The starting design was a nanobody that sat with its CDR2 loop against an OmpR-family response regulator from Lentzea flaviverrucosa.

Target: MDEDSLEVWRNGEPIRLSATEFKLLRFMMINEERVISKAQILSYVWNVDFASDSRNVEIYVHYLRRKLNLPDEQLIRTIRGVGYQLRSQ

Starting nanobody: QVQLVESGGGLVQAGDSLRLSCAASGLTSRIIAMGWFRQAPGREREFVASIFFRLGISYGTDSVKGRFAISRDNAKNTMYLQMNSLKPEDTAVYYCAALRYPGGGPLEDYWGQGTQVTVSS

Backbone model:
């Protein structure tokens, strides 16, 4: 698995993201405030249908939450039964 | 009517630094991201760096890793590209671009006219 070294910064602080983590984050950012489904994420990030491996979505959302959700911040929300939503602040 | 105006290009020598500026005007409250692209003679336009305003997240392509930094001055609606350790390979027309919300498609929605950067050896 490629652990690339994309140079990503948040508020002037460097963040280490894998290529997959970055692709997921970018998808959420371009859809900011919209709820996106697991199926949409699978299709965009992994180019597979929703039946292939939806557990990867949950795993990578977890990775992003840890790297982006410092204490007192909620950037990525789970919308139960629907999907995920990236909210600024 | 969003307008993007680049400045700061010029002729420099390898190893020098330049700072590009892109001033945005118009309906800038709907712009969620801005970025820099470049096009060298005979090549396709390529992505350089981008910044998403509300999240404060920025990123850049591997070829400029560690040398270029993108930033924004929210008070002036101006985006910057700090280019350090310039190489002849960085010679290109640099374009400012912006992406609006709700997104218009897979491409950036607005483009500037471009500013020439020439790096001599």
């Amino acid at each position: 698995m490629d652990e690339d070294s994309l140079e990503v910064w948040r508020n002037g602080e460097p963040i280490r993201l894998s290529a997959t983590e970055f692709k997921l984050l970018r998808f959420m950012m371009i859809n900011e405030e919209r709820v996106i489904s697991k199926a949409q994420i699978l299709s965009y990030v992994w180019n597979v249908d929703f039946a292939s491996d939806s557990r990867n979505v949950e795993i990578y959302v977890h990775y992003l939450r840890r790297k982006l959700n410092l204490p007192d911040e909620q950037l990525i929300r789970t919308i139960r039964g629907v999907g995920y939503q990236l909210r600024s602040q | 009517q969003v307008q993007l105006v680049e400045s700061g290009g010029g002729l420099v020598q390898a190893g020098d630094s330049l700072r590009l500026s892109c001033a945005a005007s118009g309906l800038t409250s709907r712009i969620i991201a801005m970025g820099w692209f470049r096009q060298a003679p005979g090549r396709e336009r390529e992505f350089v760096a981008s910044i998403f305003f509300r999240l404060g997240i920025s990123y850049g392509t591997d070829s400029v890793k560690g040398r270029f930094a993108i930033s924004r001055d929210n008070a002036k609606n101006t985006m910057y590209l700090q280019m350090n350790s310039l190489k002849p390979e960085d010679t290109a027309v640099y374009y400012c671009a912006a992406l609006r919300y709700p997104g218009g498609g897979p491409l950036e929605d607005y483009w500037g006219q471009g500013t020439q950067v020439t790096v001599s050896s």

Numbering is sequential along each chain, not by an antibody scheme. All structures and outcomes here were computed from models of the interface, and none was measured.

The binder's Gly56 and Ser58 paired backbone to backbone with the target's Asn11 and Trp9. Binder residues Phe52, Leu55, Ile57 and Tyr59 covered a largely hydrophobic patch around target Phe22, Leu25 and Met29. At the edges, binder Arg54 formed a salt bridge with target Glu32, and framework Lys65 rested on target Glu7. This design served as the current lead, the one to which each trial's swaps were applied until another outranked it.

## Trial 1: Gly56 and Gly103

Threonine went in place of Gly56, the backbone partner of target Asn11, and isoleucine in place of Gly103, which had no steady contact. The variant's predicted affinity came out far behind the current lead's, with no reliable pose. Branched side chains restrict backbone angles that glycine allows, so either swap may have strained its loop.

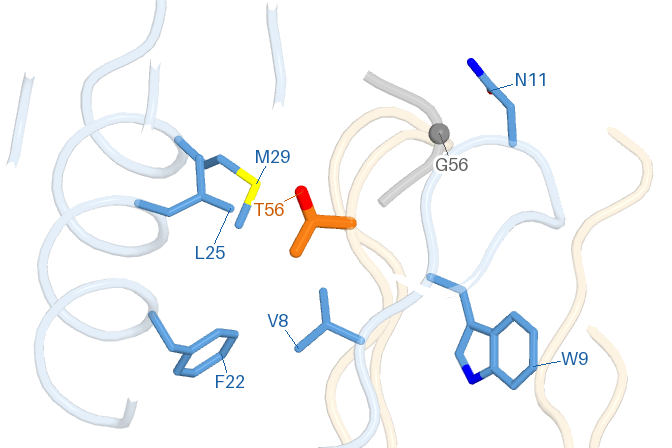
Threonine in place of Gly56, overlaid on the earlier pose near target Trp9 and Asn11, with the old side chain gray, the new one orange and target residues blue. In every panel, a dashed line is a polar contact in that particular model; the discussion ignores those that don't recur across predictions.

## Trial 2: Ile57

Arginine went in place of Ile57, which lay against target Arg10, Leu25 and Met29. Binding was computed to be much weaker, and the model found no convincing placement. A long, charged side chain probably fitted poorly in this mostly nonpolar site, especially beside another arginine.

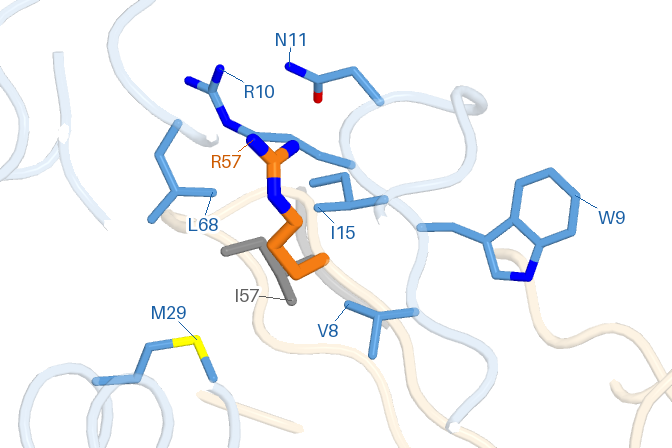
Arginine in place of Ile57, overlaid on the earlier pose near target Arg10 and Met29.

## Trial 3: Tyr59

Valine went in place of Tyr59, which touched target Val8 and Phe22 and hydrogen-bonded to Arg26. The modelled association was disfavored relative to the current lead.

Valine kept both packing partners and added target Leu6, but could not make the hydrogen bond. Binder Asp62 and Leu107 gained contacts with target Ser5 and Ile30, while Phe52 lost target Ile30 and Ile57 lost target Leu25. The new contacts apparently did not repay the missing bond and looser central packing.

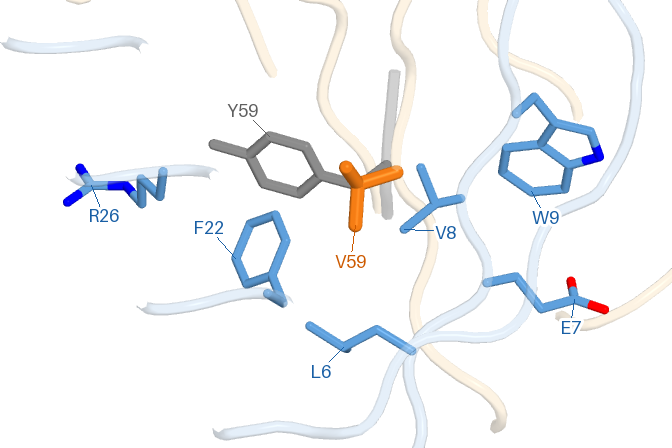
Valine in place of Tyr59, with target Leu6, Val8, Phe22 and Arg26.

## Trial 4: Ile32

Serine went in place of CDR1's Ile32, which only grazed target Met29 and Ile30. Predicted affinity fell far behind the current lead's, and the pose became uncertain. So light a contact hardly explains this; the isoleucine may have supported the neighbouring binding loops.

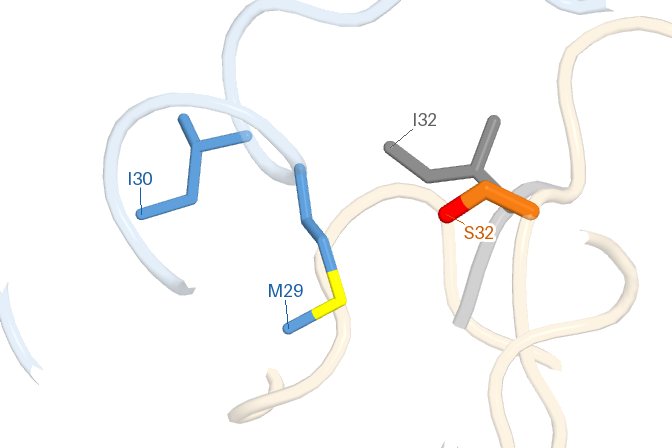
Serine in place of Ile32, with target Met29 and Ile30.

## Trial 5: Ile57

Leucine went in place of Ile57, the residue seated on target Arg10, Leu25 and Met29. The calculation gave much weaker binding and no dependable pose. Leucine matches isoleucine in size and hydrophobicity, so shape probably mattered: isoleucine branches nearer the backbone, which suits an extended strand.

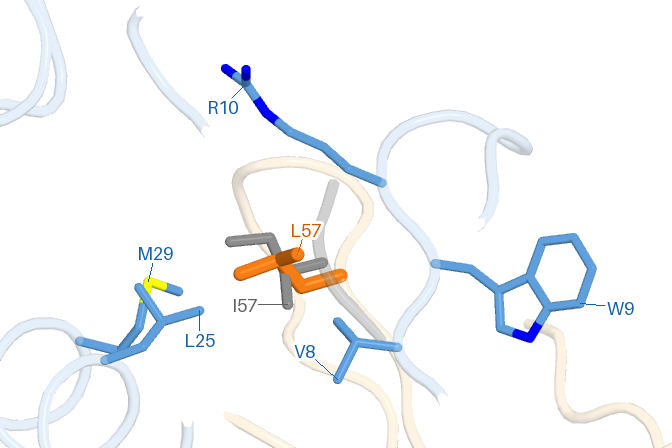
Leucine in place of Ile57, with target Arg10, Leu25 and Met29.

## Trial 6: Tyr59

Asparagine went in place of Tyr59, which spanned target Val8, Phe22 and Arg26. Association was predicted to be strongly disfavored, and no clear arrangement emerged. Asparagine can form hydrogen bonds, but it probably lacked both tyrosine's reach and the nonpolar surface that even valine supplied.

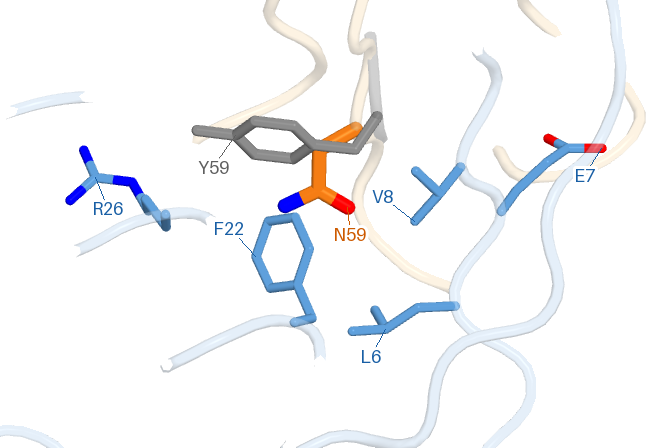
Asparagine in place of Tyr59, overlaid on the earlier pose near target Val8, Phe22 and Arg26.

## Trial 7: Ile32 and Ser58

Threonine went in place of Ile32, at the fringe of target Met29 and Ile30, and leucine in place of Ser58, the backbone partner of target Trp9. Modelled affinity came out far behind the current lead's, without a settled pose. Added polarity at 32 would fit the serine result, though bulk at 58 could also have disturbed the pairing.

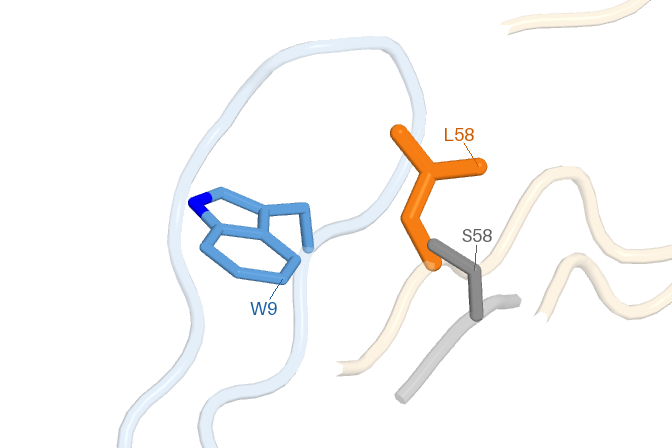
Leucine in place of Ser58, with target Trp9.

## Trial 8: Ile57 and Ser58

Leucine went in place of Ile57, over target Arg10, Leu25 and Met29, and asparagine in place of Ser58, opposite target Trp9. Computed binding was much weaker, and the binder could not be placed with confidence. The leucine swap had done as much alone, so asparagine offered no rescue, and its own effect remained unknown.

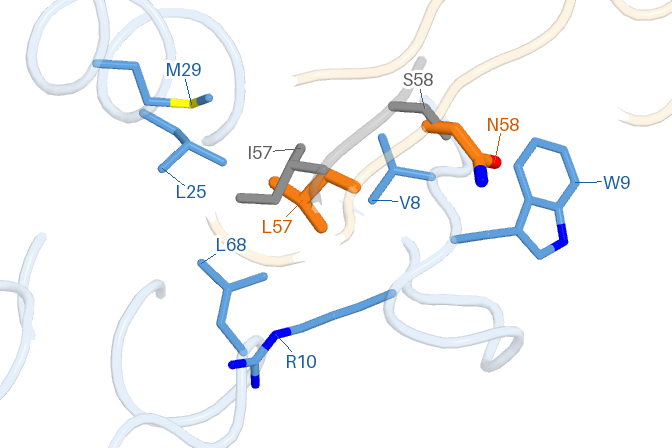
Leucine in place of Ile57 and asparagine in place of Ser58, with target Trp9, Arg10, Leu25 and Met29.

## Trial 9: Gly56 and Gly103

Proline went in place of Gly56, which bonded to target Asn11, and aspartate in place of Gly103, which had no regular partner. The predicted association was heavily disfavored, with no trustworthy pose. Proline stiffens the backbone and lacks an amide hydrogen, making it a plausible culprit, but the aspartate was not tested separately.

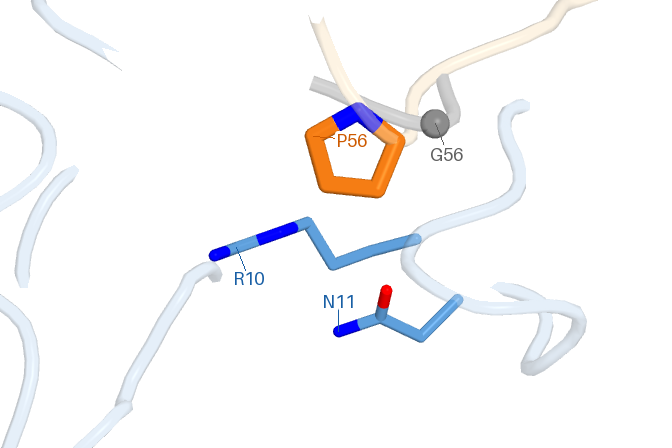
Proline in place of Gly56, with target Arg10 and Asn11.

## Trial 10: Ile32 and Tyr59

Leucine went in place of Ile32, which brushed target Met29 and Ile30, and arginine in place of Tyr59, which met target Val8, Phe22 and Arg26. Expected affinity trailed the current lead's by a wide margin, and the pose was unresolved. The new arginine may have been repelled by target Arg26, although the leucine could have contributed.

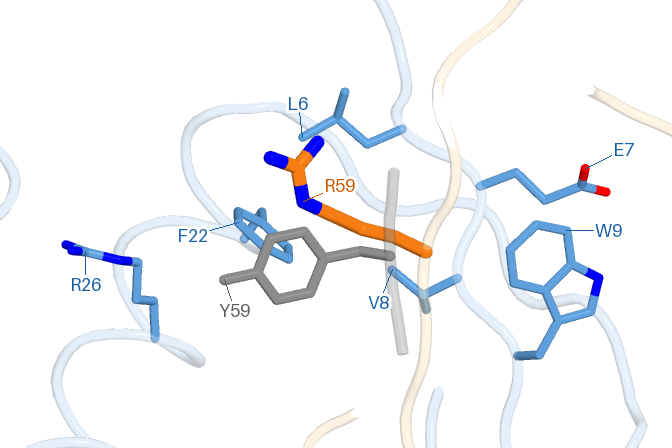
Arginine in place of Tyr59, with target Val8, Phe22 and Arg26.

## Trial 11: Phe52

Valine went in place of Phe52, whose ring rested on target Met29 and Ile30. Much weaker binding was computed, with no well-defined complex. Valine was probably too short to cover these helix residues, so hydrophobicity alone seemed insufficient.

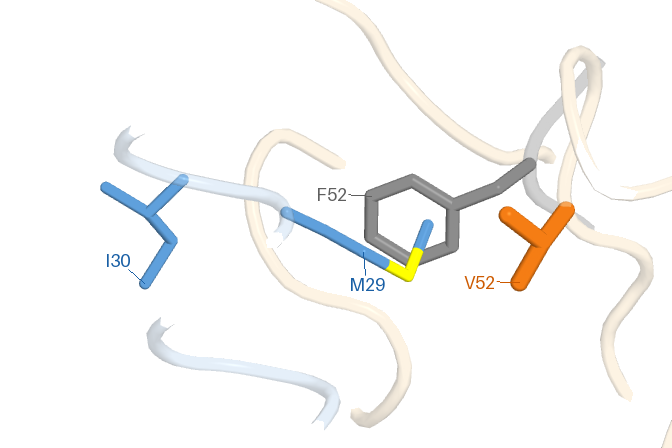
Valine in place of Phe52, with target Met29 and Ile30.

## Trial 12: Pro102 and Gly105

In CDR3, leucine went in place of Pro102, which skimmed target Arg34, and arginine in place of Gly105, which had no lasting contact. The modelled association was favored over the current lead, and both swaps were carried forward.

Leu102 made no steady contact, while the backbone of Arg105 hydrogen-bonded to target Arg34. Exchanging a proline and a glycine may have reshaped the loop to allow that bond, but neither swap could be credited alone.

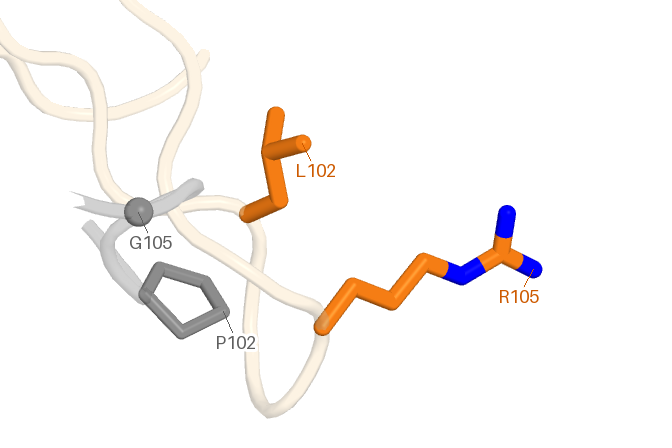
Leucine in place of Pro102 and arginine in place of Gly105, with the old binder overlaid on the new pose and no target residue near enough to draw.

## Trial 13: Arg30 and Tyr101

Glutamate went in place of Arg30, which formed a salt bridge with target Glu33 in the current lead, and isoleucine in place of Tyr101, which leaned on the same glutamate. Predicted affinity came out behind, and the lead stood.

Glu30 found no steady partner, and the pose shifted. Binder Ile101 and Pro106 now touched target Ile30, but Phe52 lost it, and Arg54 lost its hydrogen bonds to the backbone of target Arg87 and Ser88. Reversing a charge near an acidic target loop was a plausible cause, though the swaps were not separated.

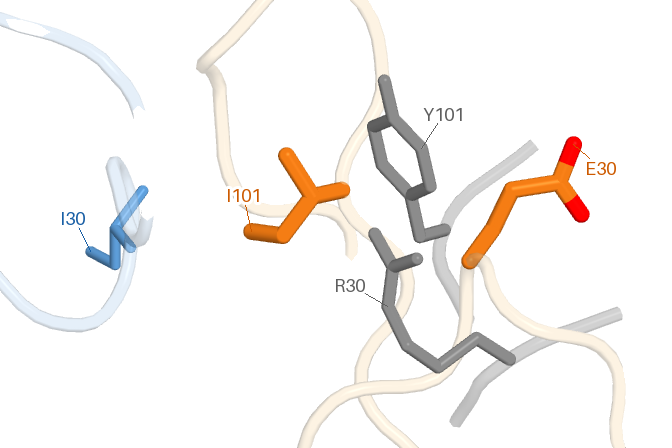
Isoleucine in place of Tyr101 and glutamate in place of Arg30, with target Ile30 and the old binder overlaid on the new pose.

## Trial 14: Gly56 and Ile57

Leucine went in place of Gly56, paired with target Asn11, and phenylalanine in place of Ile57, set against target Arg10, Leu25 and Met29. Binding was computed to be much weaker.

Leu56 kept the backbone bond, and Phe57 reached target Val8, Leu17, Phe22, Leu25 and Met29, but the pose moved. Binder Arg54 gained a salt bridge with target Glu32 and lost its bond to Ser88. Binder Leu55 traded its backbone bond with target Arg10 for packing and left Leu86, while Tyr101 bonded to target Arg26. The added bulk probably displaced CDR2, so broader contact did not mean a better fit.

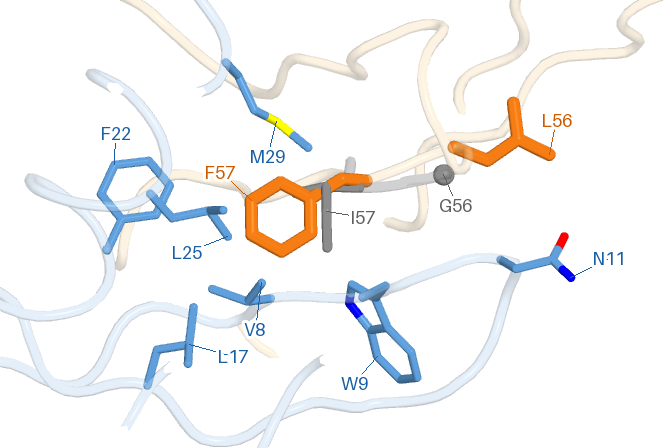
Leucine in place of Gly56 and phenylalanine in place of Ile57, with target Asn11, Leu17, Phe22, Leu25 and Met29.

## Trial 15: Ile57 and Leu107

Tyrosine went in place of Ile57, which contacted target Arg10, Leu25 and Met29, and in place of Leu107, which just reached target Ile30. The predicted association was strongly disfavored, and no credible pose remained. This fitted a narrow shape preference at 57, although the second tyrosine may have shared the blame.

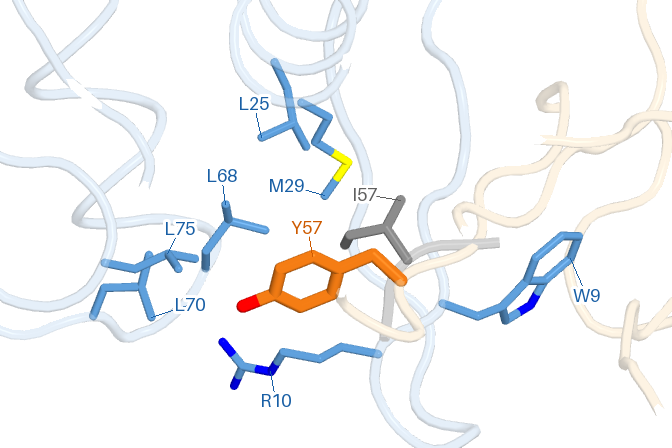
Tyrosine in place of Ile57, with target Arg10, Leu25, Met29 and Leu68.

## Trial 16: Tyr101

Arginine went in place of Tyr101, which lay on target Glu33. Modelled affinity came out ahead, and this variant became the current lead.

Arg101 hydrogen-bonded to the backbone of target Ile30 and packed against Arg34, despite their like charges. Binder Ile32 also gained contact with target Glu32. Arginine's long hydrogen-bond donor probably suited the exposed carbonyl at the helix end, and nearby target glutamates may have softened the repulsion.

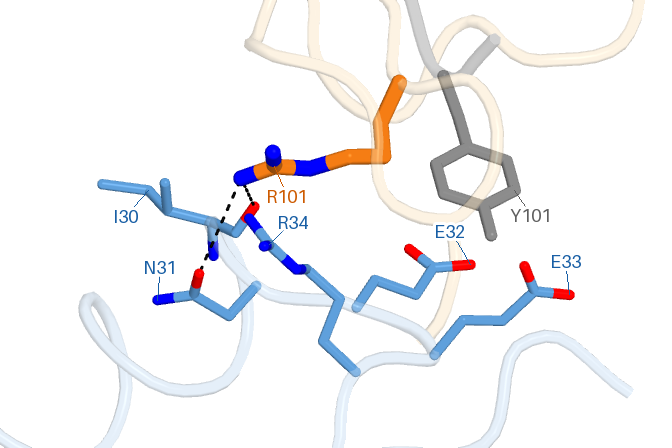
Arginine in place of Tyr101, with target Ile30, Glu32, Glu33 and Arg34.

## Trial 17: Gly104

Phenylalanine went in place of Gly104, which was in faint contact with target Arg34. Computed binding was weaker, and the swap was dropped. The backbone of Phe104 hydrogen-bonded to Arg34, so the contacts did not explain the loss. The ring found no partner and may simply have constrained the loop.

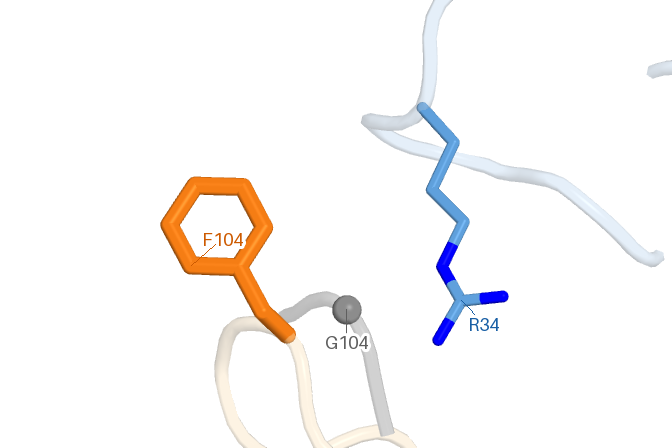
Phenylalanine in place of Gly104, with target Arg34.

## The final design and the target's preferences

The best design came from trial 16 and carried arginine in place of Tyr101, leucine in place of Pro102 and arginine in place of Gly105. It was predicted to bind far better than the start, with moderate confidence in its interface.

Final nanobody: QVQLVESGGGLVQAGDSLRLSCAASGLTSRIIAMGWFRQAPGREREFVASIFFRLGISYGTDSVKGRFAISRDNAKNTMYLQMNSLKPEDTAVYYCAALRRLGGRPLEDYWGQGTQVTVSS

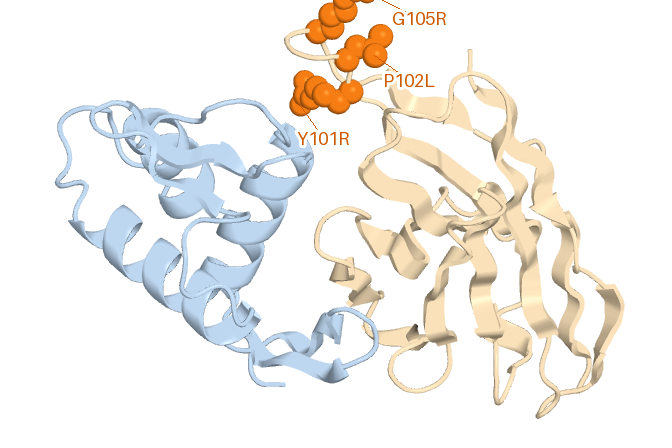
The final complex, with the target pale blue, the binder pale orange and the changed side chains as orange spheres.

The predictions favored an intact CDR2, with binder Leu55, Gly56 and Ser58 making backbone bonds to target Arg10, Asn11 and Trp9. They favored a large ring at binder position 52 over target Met29 and Ile30, isoleucine at 57 against target Leu25 and Met29, and tyrosine at 59 to combine packing on target Phe22 with a bond to Arg26. Binder Leu55 on target Leu75 and Leu86, and Arg54 along the backbone of target Arg87 and Ser88, also carried the interface, though neither was varied. Binder Ile32 seemed worth keeping despite its light contact.

The modelled gains all came from CDR3, most clearly from a long donor at 101 that reached the backbone of target Ile30. The predictions argued against smaller side chains at 52 and 59, serine at 32, charge or altered branching at 57, and a ring at 104. Less certainly, since these swaps came in pairs, they also discouraged replacing Gly56 or putting an acid at binder position 30.